The surface this binder covered was a largely helical patch on a protein adenylyltransferase: a cluster of aromatic and aliphatic side chains, with acidic residues along its edge.

Here is the target: MVENSPVAPSRDTIQFMAILRQNLPEISRKYKVSYLGIFGSYVRGEQGPESDLDILVEFEEAPGFFEYIQLEDYLSEILGVKVDLVMKSALKPAIGKHILEEVVAV

And here is the starting design, an 88-residue minibinder: GYRLIINKDIIEVEVDLVDKNGRIYKARVAGKSSSRKARKLVLIVLGTYYYSELKGLYVTPEGLIEYLQYKAGLSKSEILEFLEIEPQ

Structure prediction before any mutation:
Amino acid sequence: MVENSPVAPSRDTIQFMAILRQNLPEISRKYKVSYLGIFGSYVRGEQGPESDLDILVEFEEAPGFFEYIQLEDYLSEILGVKVDLVMKSALKPAIGKHILEEVVAV
Amino acid sequence: GYRLIINKDIIEVEVDLVDKNGRIYKARVAGKSSSRKARKLVLIVLGTYYYSELKGLYVTPEGLIEYLQYKAGLSKSEILEFLEIEPQ
């Protein structure tokens, strides 16, 4: 049961997590992903109909541009929502602190 | 950085991209301003530059060509009519 609070995860967020967890072994192998997490509006329950799903990612090896785009597109496809993929290594310290406090690990 | 030229005759973009080994190279798309293919490729290459800078991603020359084929729906030979890669 999802609680109605400002920070409670939505039903959609729970479903996204399930799909990601189901596919994580393949994602990890194919794209060399070491971590996935959801953050942002969907985690805070502030999402609207046009909200992107913010996903935090870490890689074992730095990806190339096209590989990164392919992963972002793949995630959008399996989740049925536009994904904004964010590398943990690219976070600035102040913004990164807030994201890391709310992120829900896959 | 990048350079962009648009006038009645020519459209051209040149971007600095970082390859897999951290080396900077230049990618340039140039063509007639009336060419729909040239205009499309200029926009995609400029977008690639901004996105790669924003995300801190390297772009191999091969990866750039593959992405242009994917995004523009053009063959490699069609892309190479407009695209030049200048190694460092």

Every structure and every effect on binding that follows was computed, not measured.

In the starting model, target Phe65 lay against binder Thr48 and Tyr51 from the first helix, Leu57 and Val59 from the following loop, and Tyr67 from the second helix. Binder Glu66, Tyr67 and Tyr70 covered target Phe66. Around them, binder Tyr51 and Tyr70 hydrogen-bonded to target Glu72 and Asp73 respectively, and binder Lys55 formed a salt bridge with target Asp84. All mutations were in the binder, each set made on the best design so far, the incumbent.

Under Ser52→Val/Leu57→Phe/Tyr67→Val, predicted binding to the target was impaired. Binder Ser52 had grazed target Phe65, Leu57 had rested against target Phe65, Tyr68 and Met87, and Tyr67 had covered both target phenylalanines. The variant could not be placed reliably, so crowding in the loop or lost aromatic cover remained only guesses. The starting design stayed.

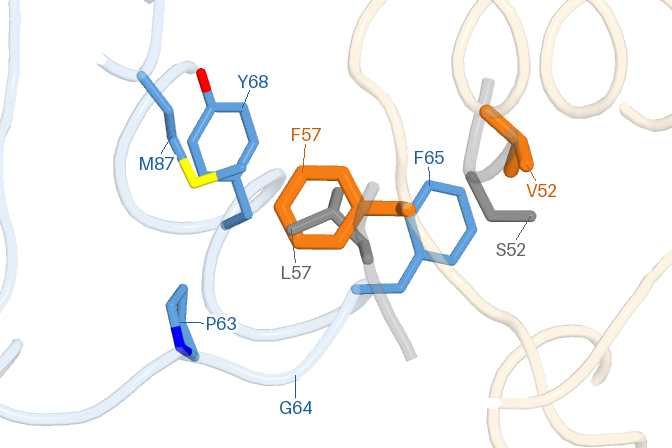
Leu57→Phe/Ser52→Val near target Phe65, Tyr68 and Met87, with old side chains gray, new ones orange and target residues blue. These views use one predicted model apiece and draw its polar contacts as dashes; a bond that most other predictions lack is treated as absent in the text.

Lys55→Ile/Thr60→Ser/Lys71→Arg gave a binder predicted to be tighter than the incumbent. Position 55 gave up its salt bridge to target Asp84 and its hydrogen bond to the target Leu85 backbone, and now lay against target Phe65 as well as Tyr68. Binder Arg71 reached target Asp73, where lysine had made no lasting contact, while Ser60 stayed off the interface. Hydrophobic cover, the new charge pair or both may have helped. All three mutations were carried forward.

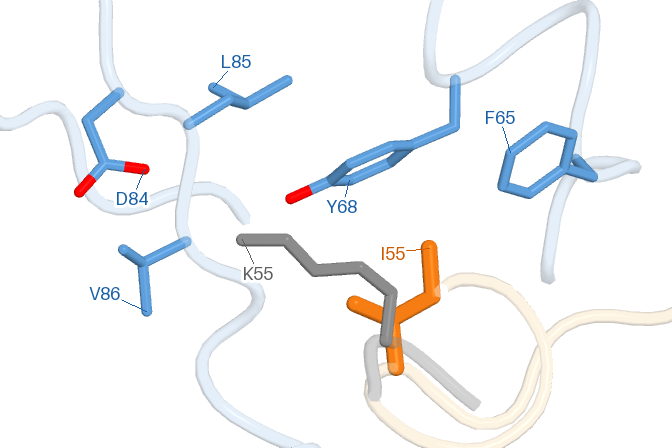
Lys55→Ile beside target Phe65, Tyr68, Asp84 and Leu85.

Next it was Tyr51→Lys/Tyr58→Pro/Gly63→Asp, and the result was modelled as a tighter binder than the incumbent. Binder Lys51 kept contact with target Phe65, added Ile69 and formed a salt bridge with Glu72. In the loop, Pro58 lost the tyrosine's hydrogen bonds to the backbone of target Gly64 and Phe65. Binder Asp63, however, lay against target Phe65 and Phe66 and hydrogen-bonded to their backbone. Aspartate suits the exposed amides at the start of a helix, which plausibly repaid that loss. This became the incumbent.

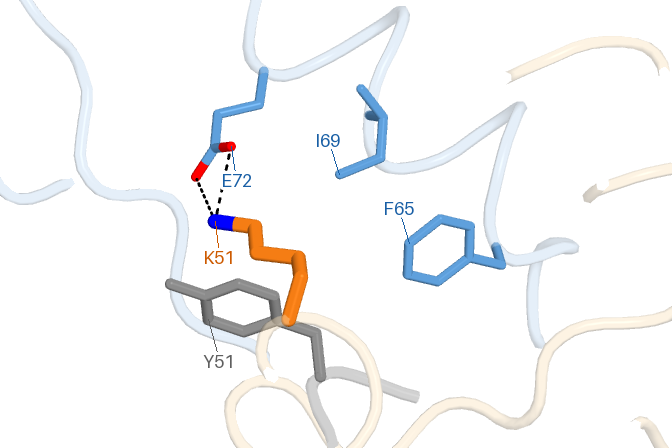
Tyr51→Lys beside target Phe65, Ile69 and Glu72.

The computed interaction of the Thr48→Ile/Ser52→Phe variant lost a great deal of strength against the incumbent. Binder Ile48 still met target Phe65, but Phe52 made less contact with it than the serine had, and binder Asp63 lost its backbone hydrogen bonds. My inference was that extra bulk on the first helix disturbed the seating of the target's ring.

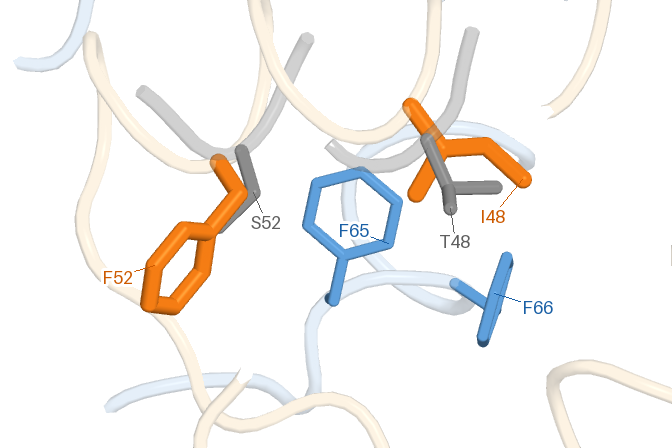
Thr48→Ile/Ser52→Phe beside target Phe65 and Phe66.

Predicted binding by the Tyr70→Lys/Arg71→Phe variant resembled that of the incumbent. Binder Lys70 stayed against target Phe66 and took over the salt bridge to target Asp73, while Phe71 found target Ile69. The charge pair could apparently come from either position on the second helix, but the swap was not kept.

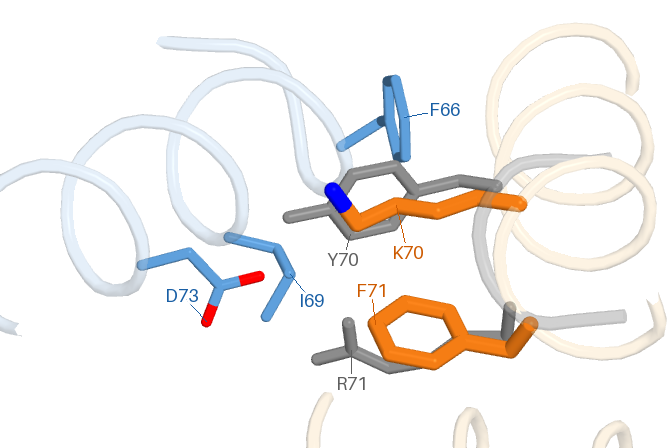
Tyr70→Lys/Arg71→Phe beside target Phe66, Ile69 and Asp73.

Under Asp16→Pro/Lys51→Tyr/Glu86→Ile, modelled binding was impaired. Binder Tyr51 added contact with target Tyr68, but offered target Glu72 a hydrogen bond in place of a salt bridge. The lost charge may have mattered. So might the strand mutations, which made no stable target contact, since proline often disrupts a sheet.

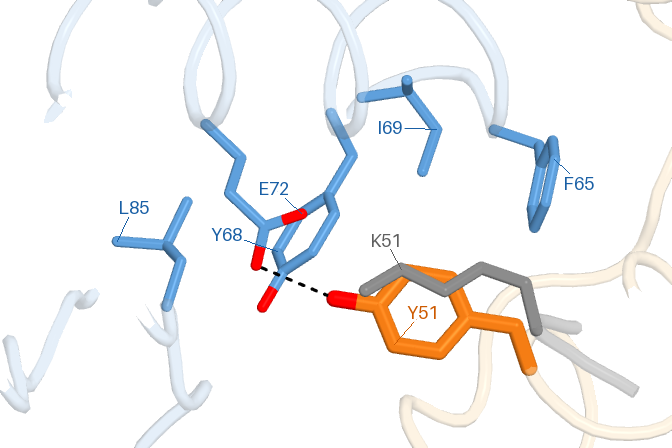
Lys51→Tyr beside target Phe65, Tyr68, Ile69 and Glu72.

Thr48→Ile/Asp63→Glu/Tyr70→Lys gave a binder expected to be far looser than the incumbent. Binder Ile48 and Glu63 preserved their predecessors' contacts, but Lys70 let go of target Phe66 and Asp73, and binder Tyr67 came off target Phe65. Lysine at 70 had been tolerated beside Phe71, so its effect probably depended on its neighbours. Notice also that Ile48 had again accompanied a large drop.

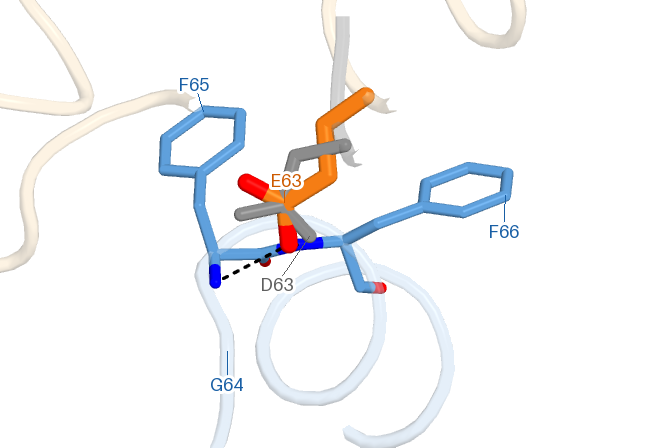
Asp63→Glu beside target Gly64, Phe65 and Phe66.

Then it was Thr48→Ser/Glu53→Lys, and the result was predicted to be a tighter binder than the incumbent. Binder Ser48 touched target Phe65 as threonine had, and position 53 stayed off the target, so the contacts did not explain the gain. Removing a methyl group may have eased the fit, or added positive charge may have suited the acidic patch. Both mutations were carried forward.

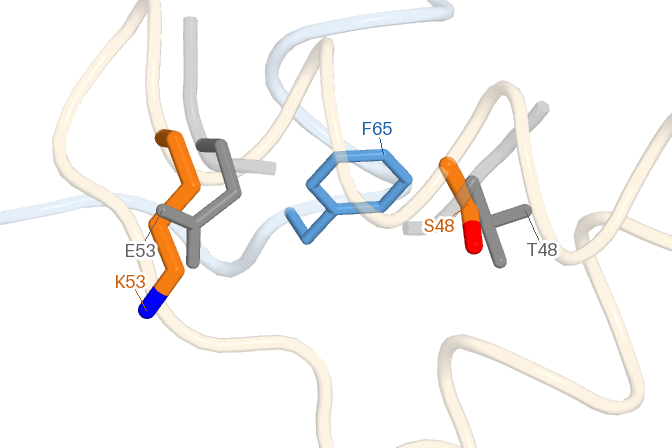
Thr48→Ser/Glu53→Lys, shown with target Phe65.

The modelled interaction of the Ile55→Lys/Pro58→Tyr variant lost strength against the incumbent. Binder Lys55 recovered its links to target Asp84 and the Leu85 backbone but left target Phe65, while binder Tyr58 regained a backbone hydrogen bond to that phenylalanine. Those polar bonds were perhaps worth less than isoleucine's hydrophobic cover or proline's stiffening of the loop.

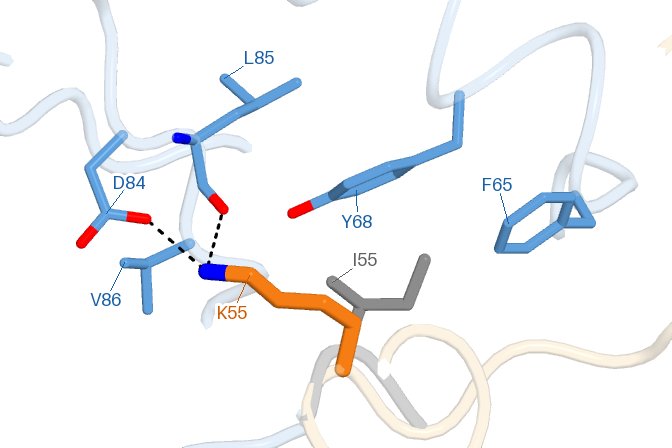
Ile55→Lys beside target Phe65, Tyr68, Asp84 and Leu85.

Computed binding by the Val59→Leu/Glu66→Ile/Tyr67→Phe variant trailed that of the incumbent. Each new side chain kept its target partners: Phe65 for binder Leu59, Phe66 for binder Ile66, and both rings plus Ile69 for binder Phe67. The loss appeared at binder Asp63, which no longer touched or hydrogen-bonded to target Phe66. Reshaping its surroundings may have displaced it.

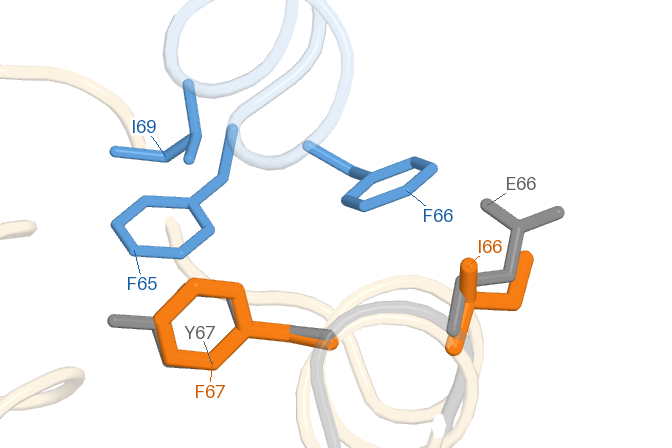
Tyr67→Phe/Glu66→Ile beside target Phe65, Phe66 and Ile69.

Under Ser48→Thr/Lys51→Tyr/Arg71→Lys, predicted binding was severely impaired. Binder Thr48 still met target Phe65, but Tyr51 reduced the salt bridge with target Glu72 to a hydrogen bond, and Lys71 did not hold target Asp73. Binder Tyr70 also stopped leaning on that aspartate. Uncoupling the acidic edge seemed a likely cause, though the threonine could have contributed.

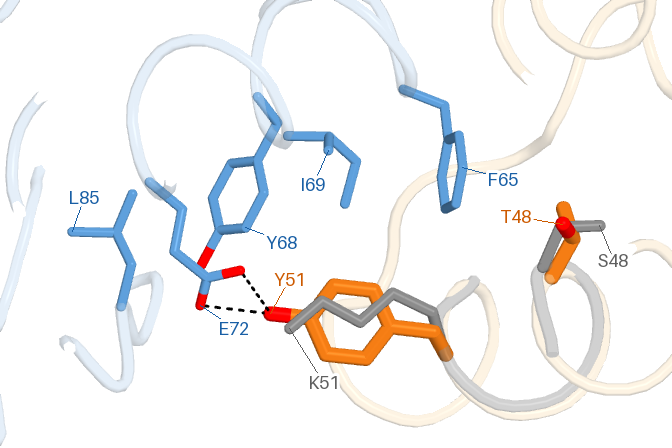
Lys51→Tyr/Ser48→Thr beside target Phe65, Ile69 and Glu72.

Val15→Leu/Ser77→Glu gave a binder expected to be on par with the incumbent. These positions, in the binder's second strand and third helix, had no persistent target contact before or after, which fitted the neutral result. Neither mutation was kept.

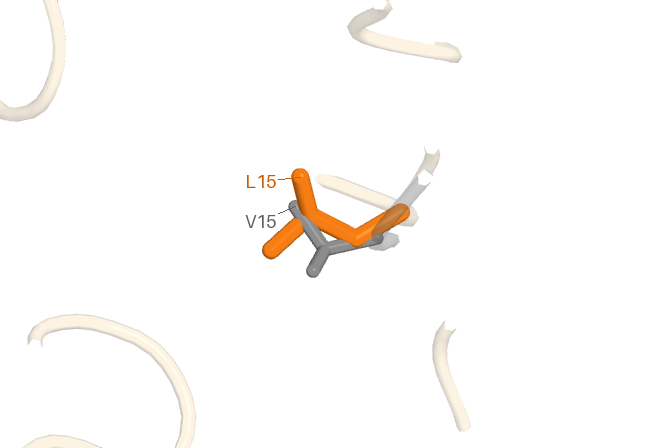
Val15→Leu, with no target residue close enough to draw.

When it came to Lys51→Arg/Asp63→Asn/Tyr70→Met, the result was predicted to be a much looser binder than the incumbent. The old side chains had held, respectively, target Glu72, the backbone of target Phe65 and Phe66, and target Asp73. No dependable arrangement of the complex emerged, so I could not say whether the bulkier cation, the neutralized aspartate or the missing ring mattered most.

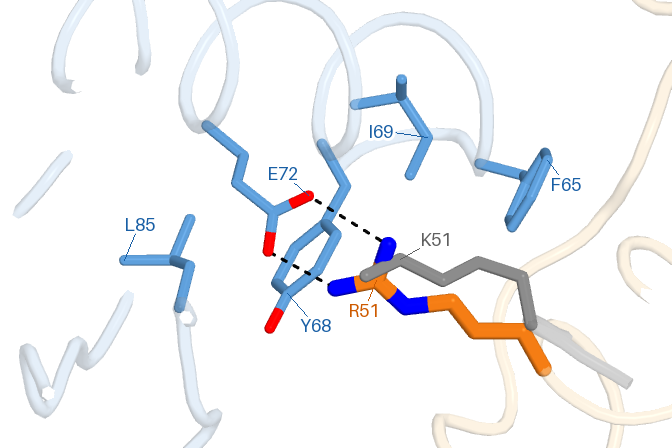
Lys51→Arg near target Phe65, Ile69 and Glu72.

The computed interaction of the Ser33→Pro/Lys51→Tyr/Ile55→Lys variant weakened sharply against the incumbent. Binder Pro33 sat in a loop off the interface. Tyr51 lost the salt bridge to target Glu72, and although binder Lys55 paired with both target Glu72 and Asp84, it left target Phe65. Binder Asp63 also lost hold of target Phe66. Salt bridges from position 55 apparently could not make up for the other changes.

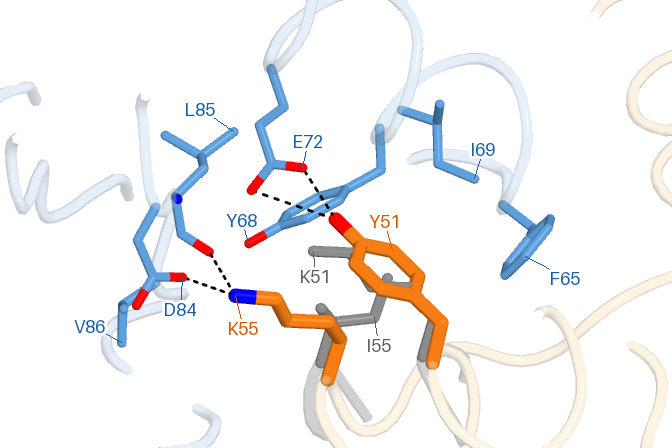
Ile55→Lys/Lys51→Tyr beside target Phe65, Tyr68, Glu72 and Asp84.

Predicted binding by the Lys51→Leu/Ile55→Val/Tyr70→Phe variant fell far behind that of the incumbent. Binder Leu51 lost target Ile69 and Glu72, the shorter Val55 lost target Phe65, and Phe70 gained target Ile69 but had no hydroxyl for target Asp73. The binder's loop picked up contacts with target Phe65 as binder Asp63 lost its backbone hydrogen bonds. This suggested that hydrophobic contact alone could not replace the polar ones.

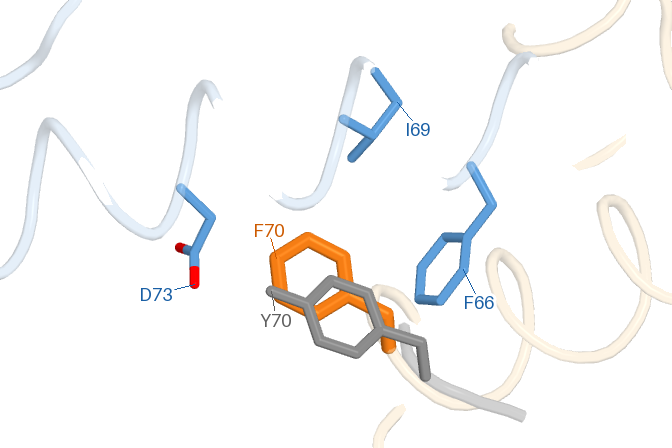
Tyr70→Phe beside target Phe66, Ile69 and Asp73.

Under Val59→Thr/Tyr70→Phe/Ile79→Val, modelled binding was greatly impaired. The binder shifted on the target: its Thr59 touched both target phenylalanines, but its Phe70 left target Phe66 and merely brushed target Gln70, Asp73 and Glu77. Binder Val79 stayed off the interface. Again the loop gained contacts while Asp63 lost its hydrogen bonds. The tyrosine hydroxyl may have helped align the second helix, although no variant tested it alone.

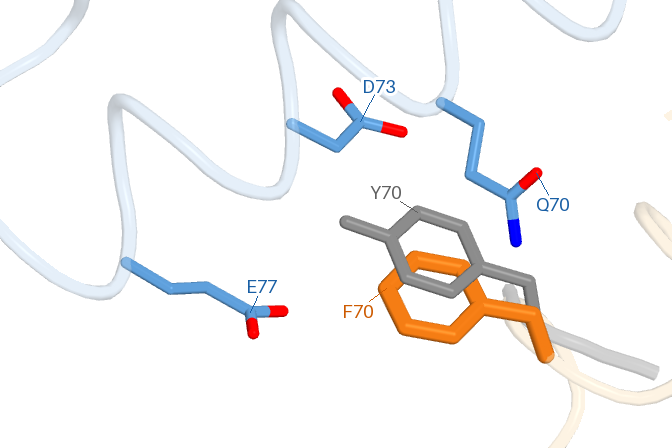
Tyr70→Phe near target Gln70, Asp73 and Glu77, with the old binder laid onto the new pose.

Ile55→Arg/Glu66→Arg gave a binder predicted to be far looser than the incumbent. Binder Arg55 bonded to target Tyr68, Asp84 and the Leu85 backbone but, like lysine, abandoned target Phe65. Binder Arg66 still lay against target Phe66. Uncovering Phe65 was again a plausible cost, though the charge reversal on the second helix could have added to it.

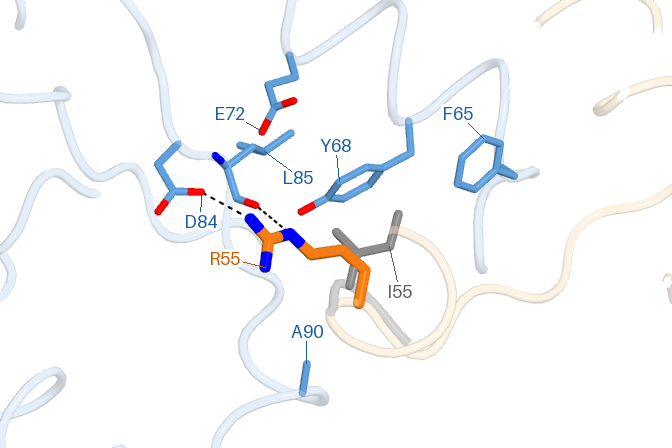
Ile55→Arg beside target Phe65, Tyr68, Asp84 and Leu85.

With Ser48→Val/Lys51→Ile/Leu57→Phe, the result was computed to be a much looser binder than the incumbent. Binder Ser48 had met target Phe65, Lys51 had paired with target Glu72, and Leu57 had rested on target Tyr68 and Met87. The new complex was too uncertain to read, as with the earlier variant containing Phe57. Crowding at 48 or 57 and the lost charge were all candidates.

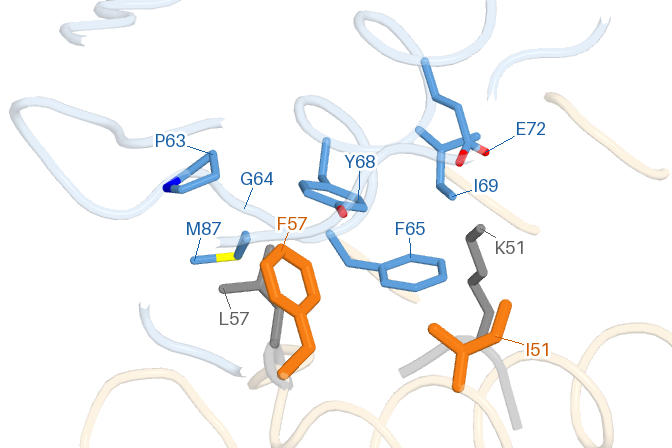
Leu57→Phe/Lys51→Ile near target Phe65, Tyr68, Glu72 and Met87.

The best design overall therefore carried Thr48→Ser/Tyr51→Lys/Glu53→Lys/Lys55→Ile/Tyr58→Pro/Thr60→Ser/Gly63→Asp/Lys71→Arg. It was predicted to bind far better than the start, through a confidently modelled interface.

Here is its sequence: GYRLIINKDIIEVEVDLVDKNGRIYKARVAGKSSSRKARKLVLIVLGSYYKSKLIGLPVSPEDLIEYLQYRAGLSKSEILEFLEIEPQ

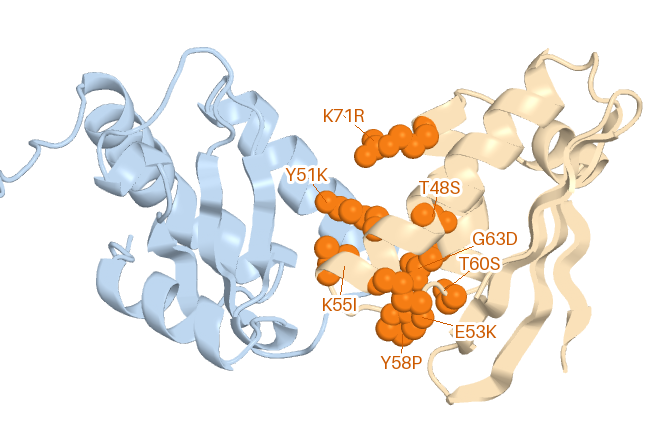
The final complex, with the target pale blue, the binder pale orange and side chains that differ from the start as orange spheres.

So what did this target want? The predictions favored a close fit around target Phe65, with small residues at binder positions 48 and 52, isoleucine at 55, valine at 59 and tyrosine at 67. Alongside them, binder Leu57 covered target Tyr68 and Met87, and binder Glu66, Tyr67 and Tyr70 covered target Phe66. They also favored well-placed polar groups: binder Asp63 on the backbone at the start of the target's helix, Lys51 on target Glu72, and Tyr70 with Arg71 on target Asp73, where Lys70 with Phe71 did about as well.

Because mutations always came in groups, each of these preferences was an inference. With that caution, the predictions argued against extra bulk at binder positions 48, 52 and 57, an uncharged residue at 51, phenylalanine at 70, and changes that pulled Asp63 off the target's backbone. They also argued against a long cation at 55, which reached target Asp84 only by leaving target Phe65.